# Side-chain swaps in an antibody Fv directed at a fungal EthD domain

The target is an EthD domain-containing protein from the fungal order Pleosporales, and the sequence used may be a single domain of it. Its site combines helices, strands and neighbouring loops. No experiment stands behind what follows: structures and binding outcomes alike are computed.

Target sequence: MSTQSVAIVVAYPSTHPETSEPLQFNMSYYLSHHLPLIERVWAPYGLQSWSINEFQNPCPLTGKTPPYLVQATVYFDTLENFRIALEKAVAETGPDLENFSNVQPVVWVGGEKGTGVVEGVVQ

Starting Fv: VH: QVQLVQSGAEVKKPGASVKVSCRASGYTYTINFIHWVRQAPGQGLEWMGWSILSSGVTNYTQKFQGRVTLTTDTSINTAYMELSRLRPDDTAVYYCARQSYFLYRLSPLGPWGQGTLVTVSS VL: QSVLTQPPSASGSPGQSVTISCTGTSNDVGRFRSLSWYQHHPGKAPKLMIYEVKIRPSGVPDRFSGSKSGNTASLTVSGLQAEDEADYYCNSIGKLLRLVFGGGTKLTVL

Predicted starting complex, target first:
Amino acid sequence: MSTQSVAIVVAYPSTHPETSEPLQFNMSYYLSHHLPLIERVWAPYGLQSWSINEFQNPCPLTGKTPPYLVQATVYFDTLENFRIALEKAVAETGPDLENFSNVQPVVWVGGEKGTGVVEGVVQ
Amino acid sequence: QVQLVQSGAEVKKPGASVKVSCRASGYTYTINFIHWVRQAPGQGLEWMGWSILSSGVTNYTQKFQGRVTLTTDTSINTAYMELSRLRPDDTAVYYCARQSYFLYRLSPLGPWGQGTLVTVSS
Amino acid sequence: QSVLTQPPSASGSPGQSVTISCTGTSNDVGRFRSLSWYQHHPGKAPKLMIYEVKIRPSGVPDRFSGSKSGNTASLTVSGLQAEDEADYYCNSIGKLLRLVFGGGTKLTVL
Repeated sequence: MSTQSVAIVVAYPSTHPETSEPLQFNMSYYLSHHLPLIERVWAPYGLQSWSINEFQNPCPLTGKTPPYLVQATVYFDTLENFRIALEKAVAETGPDLENFSNVQPVVWVGGEKGTGVVEGVVQ
Repeated sequence: QVQLVQSGAEVKKPGASVKVSCRASGYTYTINFIHWVRQAPGQGLEWMGWSILSSGVTNYTQKFQGRVTLTTDTSINTAYMELSRLRPDDTAVYYCARQSYFLYRLSPLGPWGQGTLVTVSS
Repeated sequence: QSVLTQPPSASGSPGQSVTISCTGTSNDVGRFRSLSWYQHHPGKAPKLMIYEVKIRPSGVPDRFSGSKSGNTASLTVSGLQAEDEADYYCNSIGKLLRLVFGGGTKLTVL
């Protein structure tokens, strides 16, 4: 039996892959409404943590448009528990996409292979 | 390639029940909704409800709550729609249609079953 | 709840264009990117023609196109052909993934 956490990455493309429309993402709604919904309905089924990154456009280092502008990472204890959470909550969570994104995200499943903190560094 | 094959036509008397099957080919890790949609003669498409093929979770339109029962048999990838207390105005072609969902990636309806004619007459 | 209104009929001559409308509310059509169009010939299963307002699936002729303005979605059939004679339904997705169909439009090719 594996006890290793799984990471589910949900990434929103900078343009719609079929229509080329630019991403319109309502971060305020996402943080204040959607993520609380996700916590409420997924936590009973093994959600451990989440993080949200919004990427700068254009990228200040490259001058280019990133291929994705918003990335959520959610951590579950197991992939099976994530599937259960998804099925139990899909009727509430699925339709909420229309309130924050005009583009459907892409999804990856991964696992953390290492972490580190640089000792003695102050922000 | 997912395909949906429905059971054959049925003739029923008022007050009876009918159970229509919808067998899906293929298995995926996505959530597969089986929607039930009917068309009475001279009428448009009317959505009745959905079930999740893998778990049997259901949702019904208000009109059919209490008369429709949606079930699944996961061992044979089959969804069932049972409509009770049949009336003549339940005469229609009943379709099943698949919709896949995985984490905000929602497909349109498709494929559809071939349709099942249910005739309710005295 | 949600109602999608379509004209009951439309017609055109071969080679012409016909536009079929689907009107809802801002919560149905104005916001929704999941609006689809289905072609239905009696005796056959419905066929997906357009999804996400304007995306044409593979195998659908490019003479079918979709658009939206305000609370009205439109299906346009250009270069009208006899086989285009069918019923056409718009469809949106509501709360709890409940579906709403328009009343349907019977397209006649004259």

Binder residues are marked HC (heavy chain) or LC (light chain) and numbered sequentially along each chain; unmarked residues belong to the target. Each design is compared with the parent sequence, the best obtained up to that point.

## HC Y104W + LC L96I

This pair of swaps is predicted to be affinity-neutral. In CDR-H3, HC Trp104 gives up the tyrosine's hydrogen bond to His34 and its contact with Leu97, but reaches Trp42 and Val107. HC Leu103 meanwhile loses Val10 and Trp42, so the larger ring may simply redistribute the packing. LC Ile96 only grazes Ala91, where leucine rested. The parent stands.

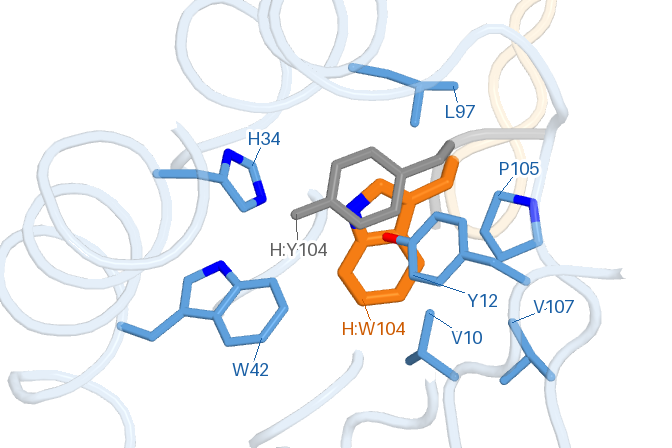
HC Y104W near Val10, His34 and Trp42, with the old side chain gray, the new one orange and target residues blue. Each close-up shows one of several predicted models, with close polar atoms joined by dashes; some don't hold up in repeat predictions, and the text doesn't count them.

## HC I31L + LC Y51F

Predicted affinity stays level, leaving the parent unchanged. In CDR-H1, HC Leu31 keeps Glu87 and exchanges Leu86 for Val90. Without a hydroxyl, framework residue LC Phe51 cannot hydrogen-bond to Glu18. That bond is either dispensable or offset, perhaps by a new one between HC Ser55 and Glu87.

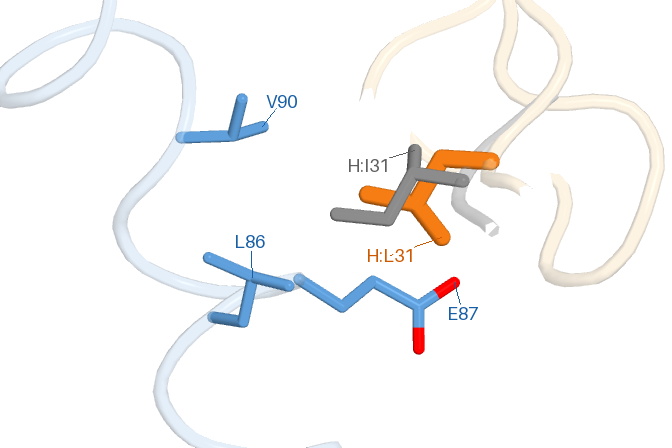
HC I31L beside Leu86, Glu87 and Val90.

## LC S34A + LC L97H

Introduced into the parent, these swaps produce no net change in modelled binding and are not kept. LC Ala34 forfeits the serine's hydrogen bond to Glu98. In CDR-L3, LC His97 preserves the leucine's contacts with Val90, Ala91 and Pro95, adding Gly94 and a hydrogen bond to the Val90 backbone. Gain and loss may cancel.

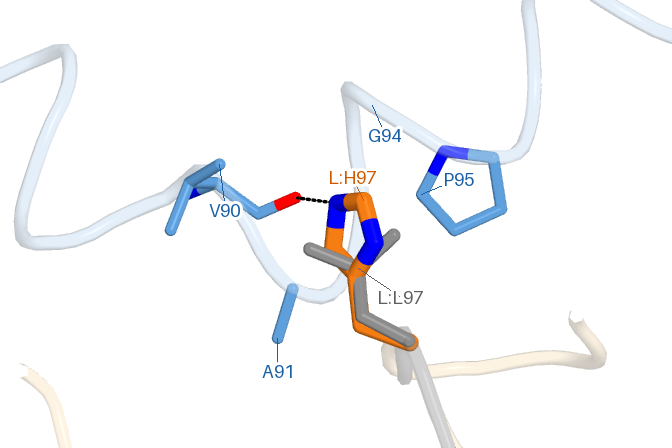
LC L97H with Val90, Ala91, Gly94 and Pro95.

## HC F102L + LC L97V

This variant is expected to bind more strongly and becomes the parent sequence. Both side chains shrink: HC Leu102 leaves Leu86 and Val107, while LC Val97 keeps Ala91 and Pro95 but loses Val90. In CDR-L1, however, LC Phe32 gains Gln24 and Asn99, and LC Arg31 bonds to the Asn99 backbone. Reduced bulk may let the Fv settle differently, although neither swap can be credited alone.

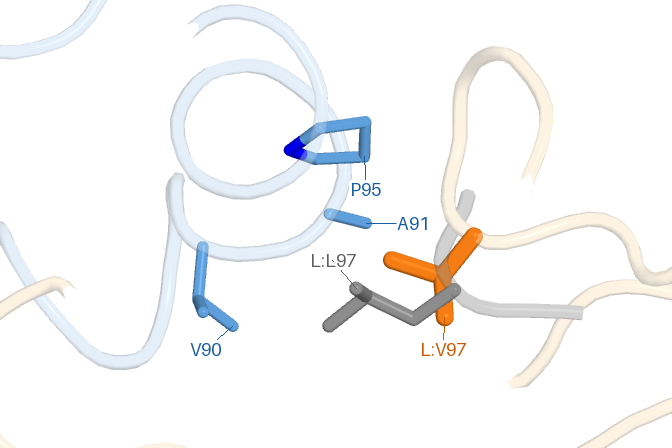
LC L97V near Val90, Ala91 and Pro95.

## LC F32Q + LC K54N

The computed outcome is negative for binding, and the parent is retained. LC Phe32 lies against Gln24 and the stretch from Glu98 to Asn102, whereas glutamine keeps only Glu98. In CDR-L2, the shorter, neutral LC Asn54 loses the lysine's salt bridge to Glu21. LC Arg33 takes up Glu21 but surrenders its own bridge to Glu98. Lost ring packing and lost charge are both plausible causes.

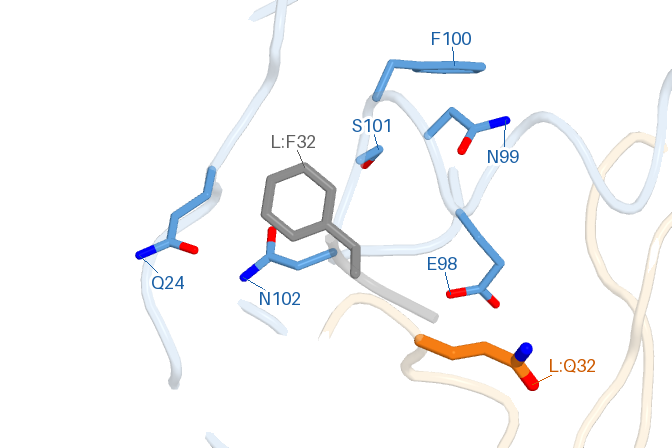
LC F32Q with Gln24 and the segment from Glu98 to Asn102.

## LC I55S + LC L96I

These swaps are predicted to be affinity-reducing and are discarded. LC Ser55 is too small to reproduce the isoleucine's packing against Glu18 and Thr19, and nearby CDR-L2 bonds to His16 and Glu21 disappear. LC Ile96 touches Ala91 but lacks the leucine's backbone hydrogen bond to it and its contact with Glu92. The earlier neutral result involving LC L96I tentatively implicates the serine.

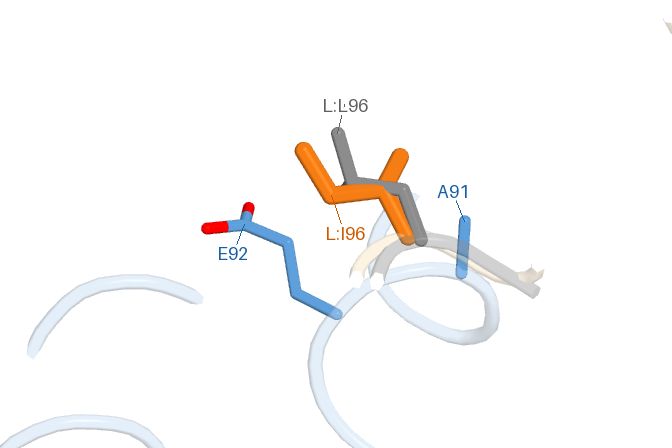
LC L96I beside Ala91 and Glu92.

## LC R33W + LC Y51K

The prediction is parity with the parent, which remains in place. LC Trp33 replaces the arginine's salt bridge to Glu98 with packing against Leu97 and Glu98 and a backbone hydrogen bond, possibly a fair exchange. LC Lys51 scarcely reaches Glu18 despite its complementary charge, so the tyrosine's hydrogen bond is again lost without evident net cost.

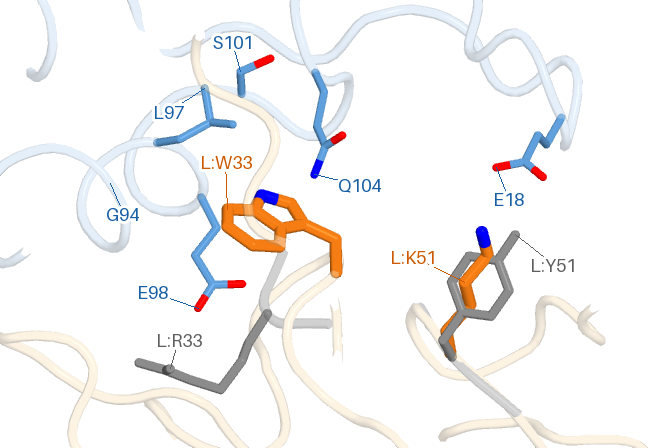
LC R33W + LC Y51K near Glu18, Leu97 and Glu98, with the old binder overlaid on the new pose.

## HC L103I + LC V97T

These swaps leave modelled binding essentially unchanged and are not carried forward. In CDR-H3, HC Ile103 keeps Val107 and adds Leu86, consistent with one aliphatic side chain standing in for another. LC Thr97, similar to valine in shape but polar, trades Pro95 for hydrogen bonding to the Ala91 backbone, while LC Leu96 loses its bond there.

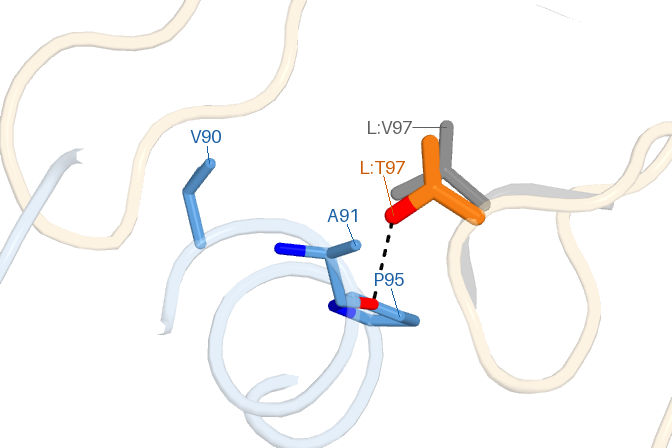
LC V97T with Val90, Ala91 and Pro95.

## HC L103W + LC L96N

The variant is expected to bind less strongly, so the parent persists. HC Trp103 contacts only Val107, as the leucine does, and its bulk buys no further packing. LC Asn96 retains the backbone bond to Ala91 but loses Glu92. Contacts with Gly94, Asn99 and Gln24 also lapse elsewhere, suggesting that the larger ring may disturb the fit.

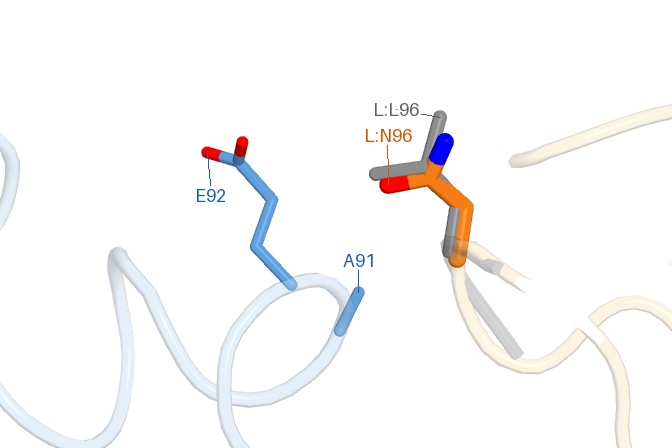
LC L96N beside Ala91 and Glu92.

## LC E52D + LC G94F

Computed against the parent, the result is unfavourable for binding, and both swaps are dropped. LC Asp52, one methylene shorter than glutamate, no longer hydrogen-bonds to His16. LC Phe94 finds no lasting partner where glycine lightly touched Pro95. The pose shifts and HC Trp50 loses Ala91, possibly because CDR-L3 accommodates the added ring poorly.

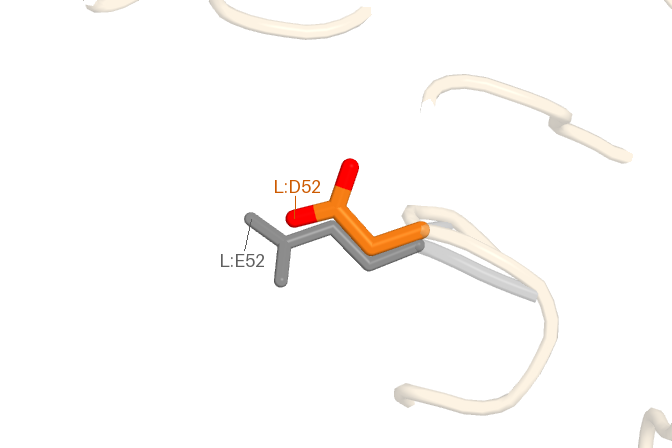
LC E52D, with the old binder overlaid on the new pose and no target residue near enough to draw.

## LC R31Y + LC F32E

This combination is predicted to lower affinity and is set aside. LC Tyr31 rests against Glu98 but lacks the arginine's bond to the Asn99 backbone. LC Glu32 abandons nearly all of the phenylalanine's contacts. Removing a positive charge and adding a negative one near Glu98 is probably also unfavourable.

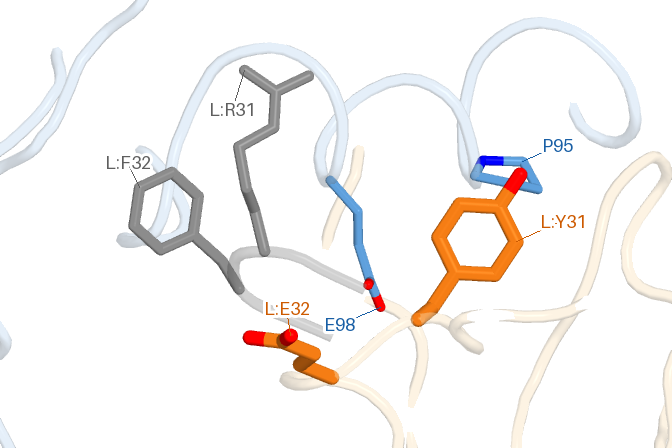
LC R31Y + LC F32E near Pro95 and Glu98, with the old binder overlaid on the new pose.

## HC L106R + LC L96K

The prediction is an affinity gain, making this design the parent sequence. HC Leu106 only skims the target, whereas arginine forms a salt bridge with Glu98. LC Lys96 loses the leucine's backbone bond to Ala91 and its contact with Glu92. HC Leu103 regains Val10 and Trp42, and HC Tyr101 adds Pro95, while LC Phe32 disengages. The salt bridge is an attractive explanation, but the swaps are not tested separately.

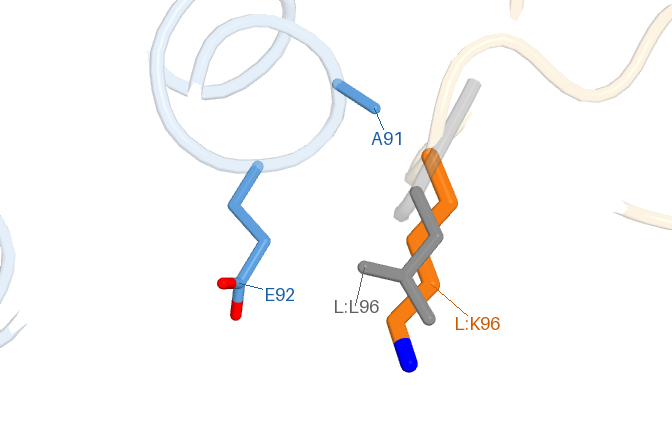
LC L96K near Ala91 and Glu92.

## HC L103D + LC F32T

These swaps produce a large loss in modelled binding and are rejected. HC Leu103 sits among Val10, Trp42, Leu86 and Val107; aspartate leaves them all and merely brushes Gln104. HC Tyr104 also loses its bond to His34. LC Thr32 gains a hydrogen bond to Glu98 where phenylalanine was already disengaged, so the likelier cause is a charge unsuited to the hydrophobic pocket.

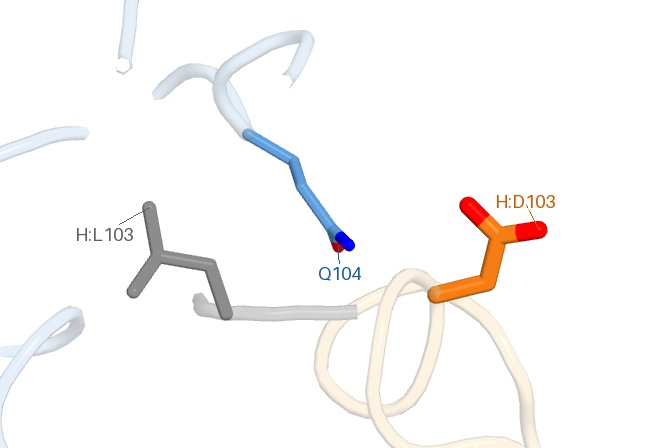
HC L103D near Gln104, with the old binder overlaid on the new pose.

## HC F33I + HC Y104H

This variant is expected to bind far less strongly and does not replace the parent. In CDR-H1, HC Ile33 only grazes Val90, whereas phenylalanine covers Val90 and Ala91. HC His104 preserves the hydrogen bond to His34 but loses Val10, Thr93 and Gly94. Since tryptophan is tolerated without that bond, ring size may matter more here, although HC F33I could account for much of the loss.

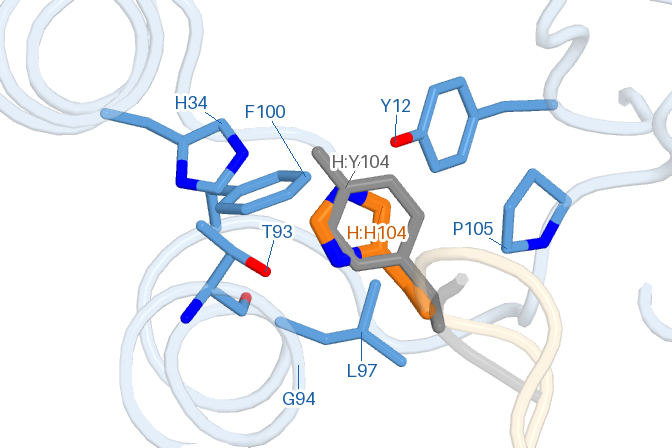
HC Y104H among His34, Thr93, Gly94, Leu97, Phe100 and Pro105.

## The resulting Fv and the preferences of the site

The best design carries HC F102L + HC L106R + LC L96K + LC L97V. It is predicted to bind far better than the starting Fv, through a confidently modelled interface.

Resulting Fv: VH: QVQLVQSGAEVKKPGASVKVSCRASGYTYTINFIHWVRQAPGQGLEWMGWSILSSGVTNYTQKFQGRVTLTTDTSINTAYMELSRLRPDDTAVYYCARQSYLLYRRSPLGPWGQGTLVTVSS VL: QSVLTQPPSASGSPGQSVTISCTGTSNDVGRFRSLSWYQHHPGKAPKLMIYEVKIRPSGVPDRFSGSKSGNTASLTVSGLQAEDEADYYCNSIGKKVRLVFGGGTKLTVL

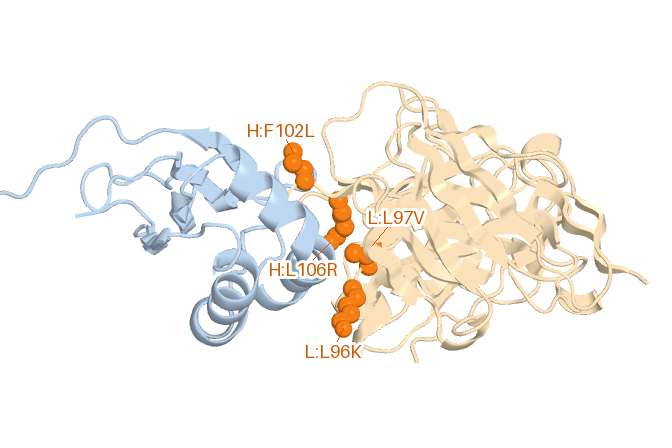
The final complex, with the target pale blue, the binder pale orange and side chains differing from the start as orange spheres.

Although every inference rests on paired swaps, the predictions favour a hydrophobic centre supplied by CDR-H3. HC position 103 suits leucine or isoleucine near Leu86 and Val107, and HC 104 a large aromatic ring near Val10 and Pro105. HC Phe33 and HC Tyr101 cover the helix around Val90, with a compact residue such as valine at LC 97 beside Ala91 and Pro95. At the edge, the models favour positive charge facing Glu98, from HC Arg106 and LC Arg33, and retention of LC Lys54 and LC Ile55 against the Glu18–Thr19 loop.

The predictions argue against aspartate or tryptophan at HC 103, shrinking the rings at HC 33 and HC 104 together, acidic residues near Glu98 and, more tentatively, bulk at LC 94 or shortened CDR-L2 side chains.